# Fitting a nanobody to the Marthavirus ssDNA binding protein

This site on the Marthavirus ssDNA binding protein mixes oily and charged surfaces. Aromatic and aliphatic side chains lie among glutamates, aspartates and exposed loop backbone, so a nanobody has to cover the nonpolar patches without leaving buried polar groups short of partners.

Target: MLTQAQAVEQAKAELGKDWDERRGTFDVAIELEDDQDFVVIAGAREWLVDQNLDYATYDDSFYWMDKRSGELREGSQMNEPDITKMSKTRRIDGKPTDFDESDDEE

Starting nanobody: QVQLQESGGGLVQPGGSLRLSCAASGFIVLMSIMNWVRQAPGEGREWVSSIVGVRDNTYYADSVKGRFTIARDNVKNTLYLLMDSLKSDDTAVYYCARGGGGRIFNLELYDSWGQGTQVTVSS

Folding the sequences together gives this model.
Amino acid sequence: MLTQAQAVEQAKAELGKDWDERRGTFDVAIELEDDQDFVVIAGAREWLVDQNLDYATYDDSFYWMDKRSGELREGSQMNEPDITKMSKTRRIDGKPTDFDESDDEE
Amino acid sequence: QVQLQESGGGLVQPGGSLRLSCAASGFIVLMSIMNWVRQAPGEGREWVSSIVGVRDNTYYADSVKGRFTIARDNVKNTLYLLMDSLKSDDTAVYYCARGGGGRIFNLELYDSWGQGTQVTVSS
């Protein structure tokens, strides 16, 4: 299985081929996963890493990367299967993706 | 199709608290720029708060900093606004909205809006 670091390197190599430097510095972010795939977001480092709102993009597209092969396929926020799959992802850093405003044990 | 539905508004005394919810369908809240906007009677729309990116970076209008908290839930695909220390100046209809591109302060670029929920703060 690819590590997150290997997935980043592979996604950068594949998705960066036709990057337009006027959009910023090319980079990828991989912060979500499920058992089969990494969620890959490609775009400007100035947005993805530095969180500079001047570079913010609102594209609906992201990529699923197979953890075994590194194969990429494009996802869409408008595709119901992708919406369902995304709702079941987890953060790689282990932080929750649901909201719980209290400790259940009080 | 994209839908946003706010709930949780109501009447509360000054110093009180409310939690607003915005249930979303037809898109992924976690992958979007999500916003709360309010409109007081006789006023224009005022940006309140935004949450962006999978790392949950948050932004607030100066008038609400320290009192309001924006949050979201990926499992429920829902946006929240937790409002504490409410004042009469917070009385407004509150809308959730999805950013449609550009900057979060440019409300004309928001591409999806809920119908709003009324918050009334009165003594």

Residues are numbered sequentially along each chain, not by an antibody scheme. All structures and binding outcomes here are computer predictions, not measurements.

At the start, the binder's CDR1 lies against target F62, Q77 and M86, CDR2 meets E31, W47 and Q51, and CDR3 reaches L53. The framework also covers target F99. Each design is compared with the template, meaning the best design so far.

## M31→L

Swapping M31→L in CDR1 is predicted to be beneficial. The methionine rests against target I41, F62, Q77 and M86, whereas the leucine keeps close contact only with F62 and Q77 in this model. The contacts alone do not explain the gain, though leucine is less flexible and may give up less freedom on binding. L31 joins the template.

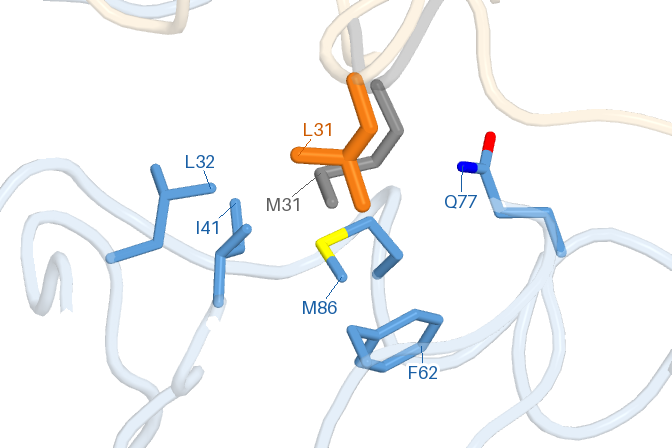
M31→L beside target I41, F62, Q77 and M86, with the old side chain in gray, the new one in orange and target residues in blue. Only one of the repeated predictions is pictured each time, with dashes for its possible hydrogen bonds; the text goes by what most predictions agree on, which may be fewer bonds.

## I33→Q and R55→D

With I33→Q in CDR1 and R55→D in CDR2, predicted affinity falls. Binder I33 leans on target W47, while glutamine finds no lasting partner. Binder R55 forms a salt bridge with target E31; aspartate pairs with target R91 instead, but brings its negative charge close to E31. Framework L82 also loses contact with target E101.

Either charge repulsion or lost nonpolar packing could account for the result, and neither swap is kept.

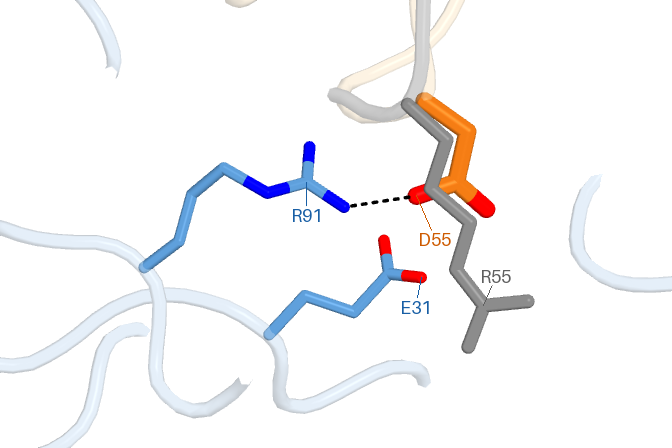
R55→D with target E31 and R91.

## L31→E

The CDR1 swap L31→E is predicted to be strongly deleterious. Leucine sits against target F62 and Q77, but the glutamate variant cannot be placed reliably, so its contacts are unknown. A likely cause is the cost of stripping water from a carboxylate to set it beside an aromatic ring. The template keeps L31.

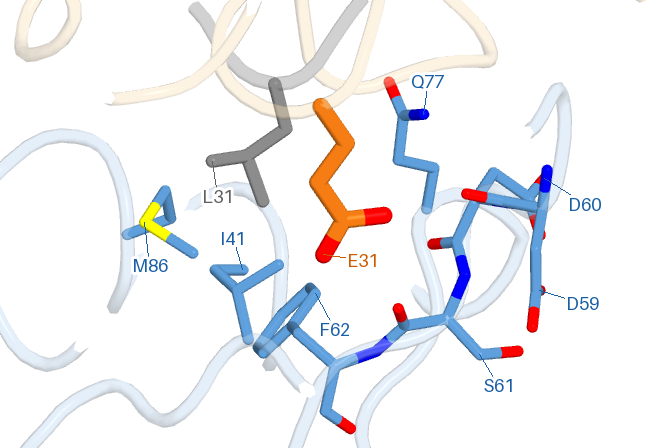
L31→E with target I41, D59, D60, F62, Q77 and M86.

## F27→N and G99→M

Combining F27→N in CDR1 with G99→M in CDR3 makes predicted binding much weaker. Binder F27 only grazes target Y58, Q77 and I83, and binder G99 just reaches Y58. The variant has no dependable bound arrangement.

Such light contacts hardly explain so large a loss. The phenylalanine may support its own loop, or the glycine may occupy a space too tight for methionine. The template is unchanged.

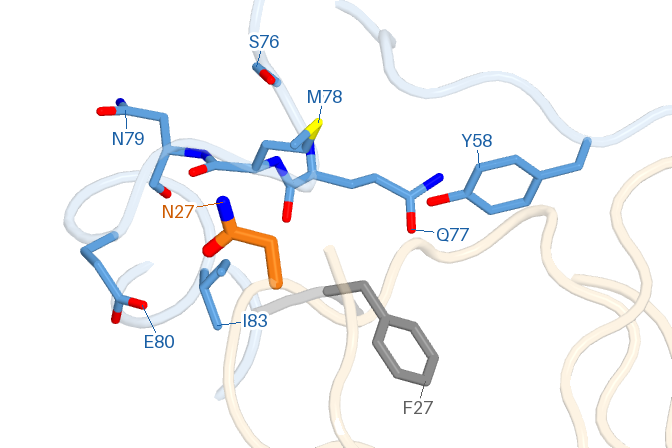
F27→N, with the variant overlaid on the template's pose, near target Y58, Q77 and I83.

## G101→T

Predicted affinity falls with G101→T in CDR3. The glycine lightly brushes target A56 and Y58. Threonine settles against target T57, while framework L82 loses its contact with target E101. An added contact need not be a net gain: in this template, a branched side chain may restrict the loop at a cost its packing does not repay. The swap is set aside.

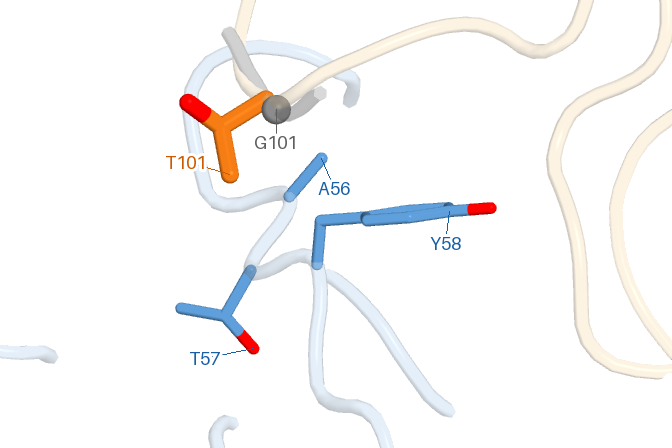
G101→T beside target A56, T57 and Y58.

## V52→I and G100→K

Together, V52→I in CDR2 and G100→K in CDR3 are predicted to be beneficial. Isoleucine keeps valine's contact with target W47 and offers the ring one more carbon. Lysine lies against target Y58, which glycine scarcely reaches; its long aliphatic stem is a reasonable partner for an aromatic face.

The surrounding contacts shift too. Binder Y59 engages target L53 as binder I104 eases away from it, and binder I33 and V54 lose their packing with target W47 and E31, respectively. The contributions of the two swaps cannot be separated, and both enter the template.

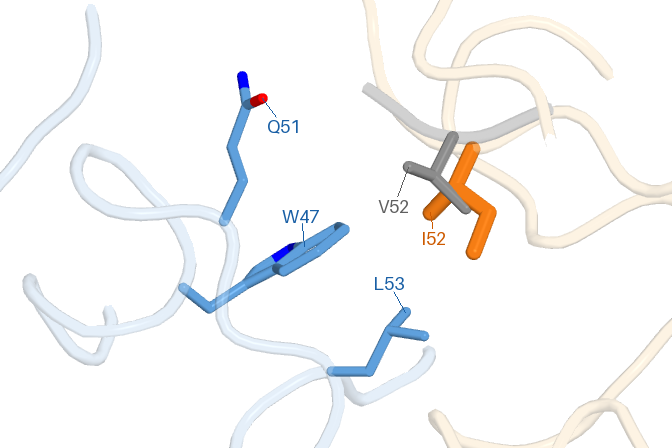
V52→I with target W47, Q51 and L53.

## G101→T and I104→L

When G101→T is paired with I104→L, both in CDR3, predicted affinity rises. Threonine, like the glycine before it, only skims target A56 and T57. Leucine makes firm contact with target L53, where isoleucine is marginal. Binder I33 now meets target T57, and binder K100 gains a backbone-to-backbone hydrogen bond with target Y58.

Leucine branches farther from the backbone, which may suit the approach to L53. It cannot take sole credit, however: the earlier G101→T design has a different template, and threonine may behave differently next to K100. Both swaps are carried forward.

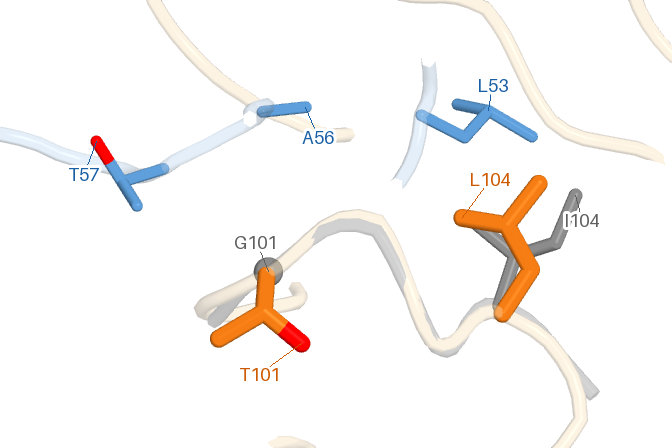
G101→T and I104→L with target L53, A56 and T57.

## L31→P and I33→V

The CDR1 swaps L31→P and I33→V lower predicted affinity sharply. In the current template, L31 nestles among target I41, F62, Q77 and M86, and I33 contacts target T57. The model gives no trustworthy placement for the variant.

Proline constrains the backbone and removes its amide hydrogen, so it may distort the loop, while valine shortens the reach toward T57. Neither is adopted.

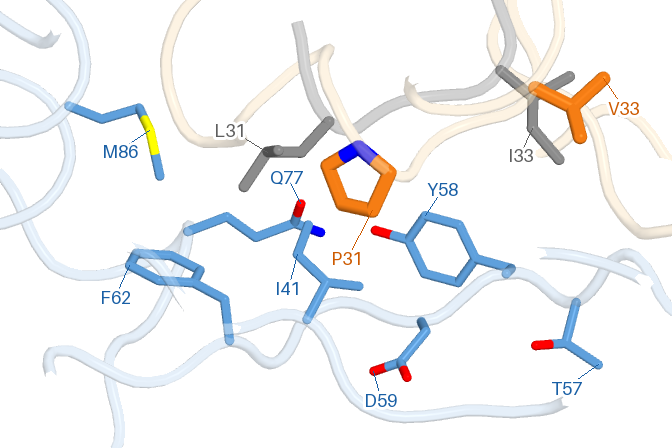
L31→P and I33→V with target I41, T57, F62, Q77 and M86.

## L30→I

L30→I in CDR1 is predicted to be neutral. Both isomers rest on target L32, which suggests that this contact accepts either branching pattern. Framework N74 gains a hydrogen bond to target T89 without a clear benefit, and the template retains L30.

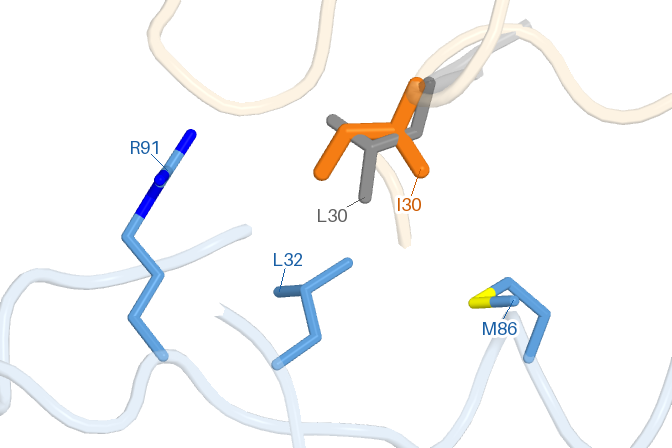
L30→I near target L32, M86 and R91.

## L30→I and F105→E

Pairing L30→I with the CDR3 swap F105→E leaves predicted binding about the same. Binder I30 again contacts target L32, and neither phenylalanine nor glutamate at 105 holds a steady contact with the target. That probably explains why so drastic a chemical change is tolerated. The template stays as it is.

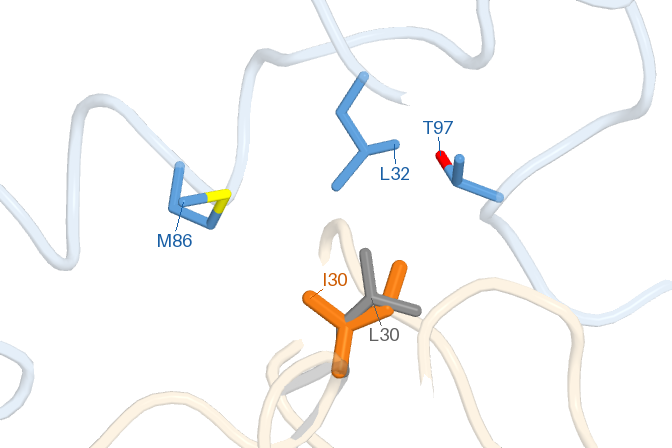
L30→I near target L32, M86 and T97.

## D56→E

Predicted affinity holds steady with D56→E in CDR2. Aspartate makes only glancing contact with target R91, and the longer glutamate brushes both R91 and P96. The charge is conserved and no salt bridge forms, so the extra length seems to offer little. D56 remains in the template.

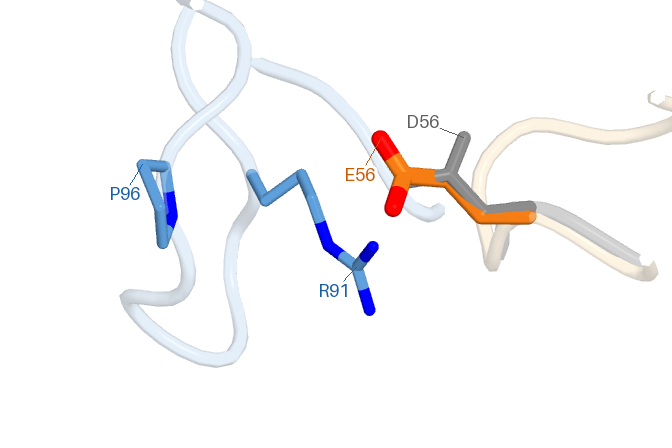
D56→E with target R91 and P96.

## D56→E and F105→E

The combination of D56→E and F105→E is also predicted to be neutral. Binder position 56 stays at the fringe of target R91, and position 105 still has no stable partner. Both appear peripheral to the interface, and neither swap is retained.

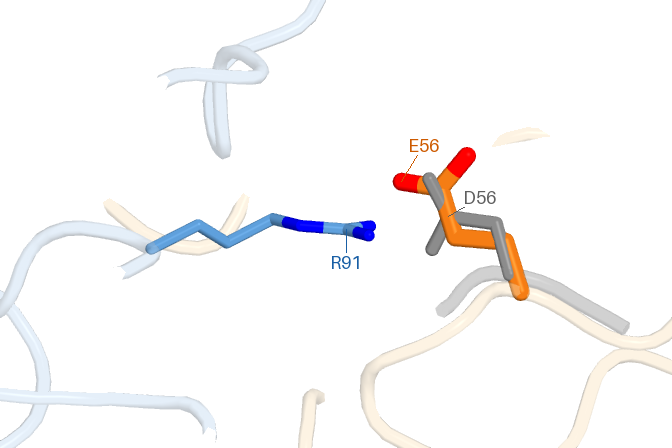
D56→E beside target R91.

## V54→N and G102→F

V54→N in CDR2 with G102→F in CDR3 is predicted to be strongly deleterious. Valine contacts target L32 while its backbone hydrogen-bonds to target R91; asparagine trades both for a hydrogen bond to target E31. Phenylalanine lies against target L53 and A56 but loses the glycine's backbone bond to A56.

Binder R55 and K100 also lose hydrogen bonds to the backbone of target L48 and Y58, respectively, although framework V75 gains contact with target D98. The new contacts seem a poor exchange for this backbone network. Both swaps are dropped.

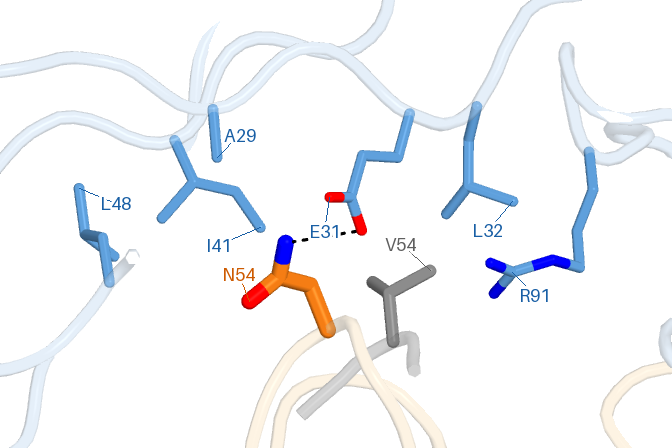
V54→N among target E31, L32, I41, L48 and R91.

## N57→I and G99→H

Predicted binding is far weaker with N57→I in CDR2 and G99→H in CDR3. Isoleucine still touches target Q51 but cannot make asparagine's hydrogen bond to it. Histidine, like glycine, hardly engages target Y58, and binder I33 regains contact with target W47.

These changes look small for the size of the loss. Both designs that replace G99 fare badly, hinting that the loop needs glycine there, but each includes a second swap. The template is unchanged.

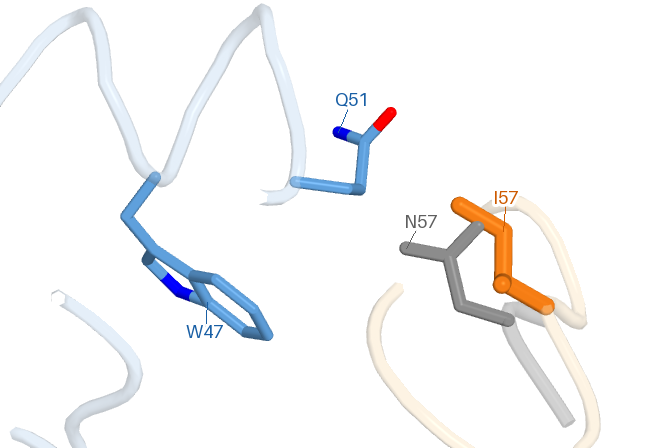
N57→I with target W47 and Q51.

## N57→T and G102→R

With N57→T in CDR2 and G102→R in CDR3, predicted affinity falls steeply. Threonine preserves a hydrogen bond to target Q51 but not the packing. Arginine spreads across target L53, D54 and Y58 and hydrogen-bonds to the latter two, yet the glycine's backbone bond to target A56 disappears. Binder S32 and I33 lose contact with target Y58 and T57, while framework V75 gains target D98.

As with phenylalanine, a bulky residue at 102 may disturb how the loops meet, although neither design isolates that effect. Neither swap is kept.

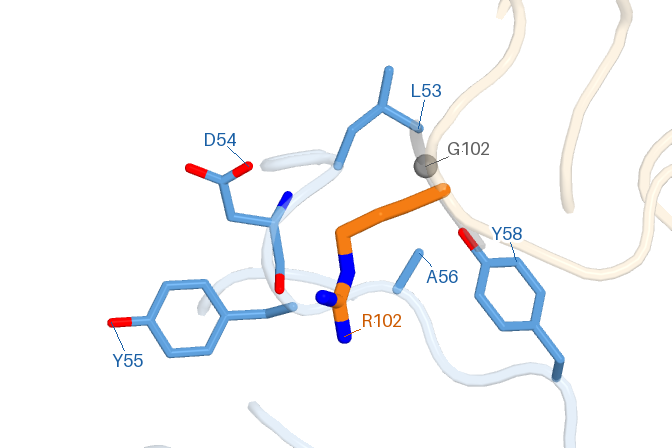
G102→R with target L53, D54, A56 and Y58.

## N57→L

On its own, N57→L in CDR2 is predicted to be neutral. Leucine gives up the hydrogen bond to target Q51 but lies against both Q51 and W47, perhaps compensating with nonpolar contact. That bond therefore looks dispensable. The two preceding losses may stem from their glycine swaps, or from isoleucine and threonine branching close to the backbone. The template keeps N57.

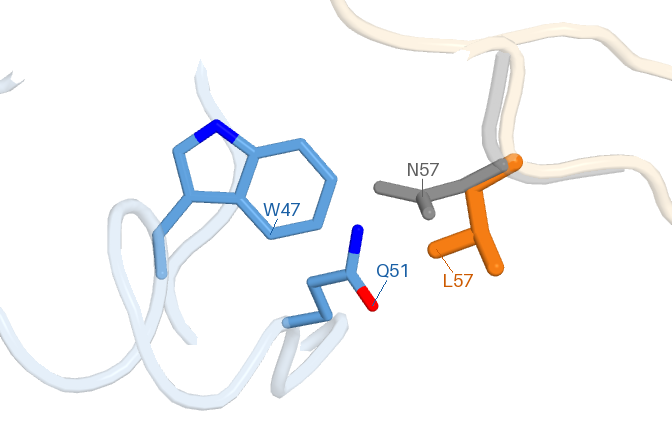
N57→L with target W47 and Q51.

## The resulting design and what the target favors

The best design overall carries M31→L, V52→I, G100→K, G101→T and I104→L, and its predicted binding is much stronger than that of the start, with a confidently modelled interface.

Final nanobody: QVQLQESGGGLVQPGGSLRLSCAASGFIVLLSIMNWVRQAPGEGREWVSSIIGVRDNTYYADSVKGRFTIARDNVKNTLYLLMDSLKSDDTAVYYCARGKTGRLFNLELYDSWGQGTQVTVSS

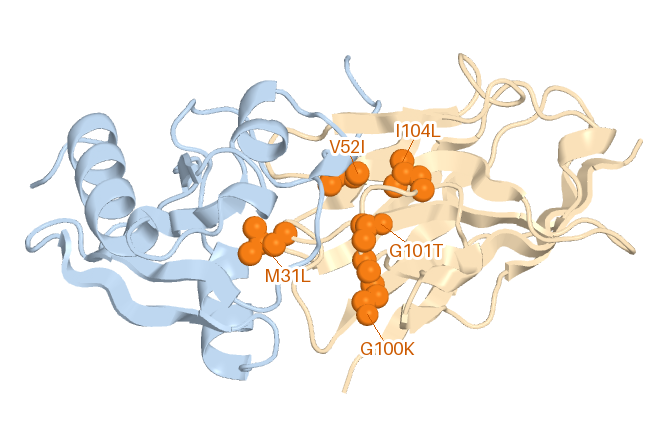
The whole final complex, with the target in pale blue, the binder in pale orange and side chains that differ from the start as orange spheres.

The predictions favor aliphatic side chains on the target's nonpolar patches. Binder I28 and L31 cover the surface around target F62 and M86, L30 and V54 meet target L32, I52 meets target W47, and L104 joins Y59 on target L53. Framework A71, D73, Y80 and L82 surround target F99, though no swap tests them.

Among polar contacts, the favored design keeps a positive R55 opposite target E31, and pairs the backbones of binder K100 and G102 with those of target Y58 and A56. Threonine at binder position 101 appears acceptable in this setting, despite its predicted cost in an earlier template. Positions 30, 56 and 105 tolerate the swaps tried, and 57 accepts leucine.

The predictions argue most directly against glutamate at binder position 31. With less certainty, because the swaps come in pairs, they also disfavor proline at 31, an acid at 55, polar replacements for F27, I33 or V54, and bulky side chains in place of G99 or G102.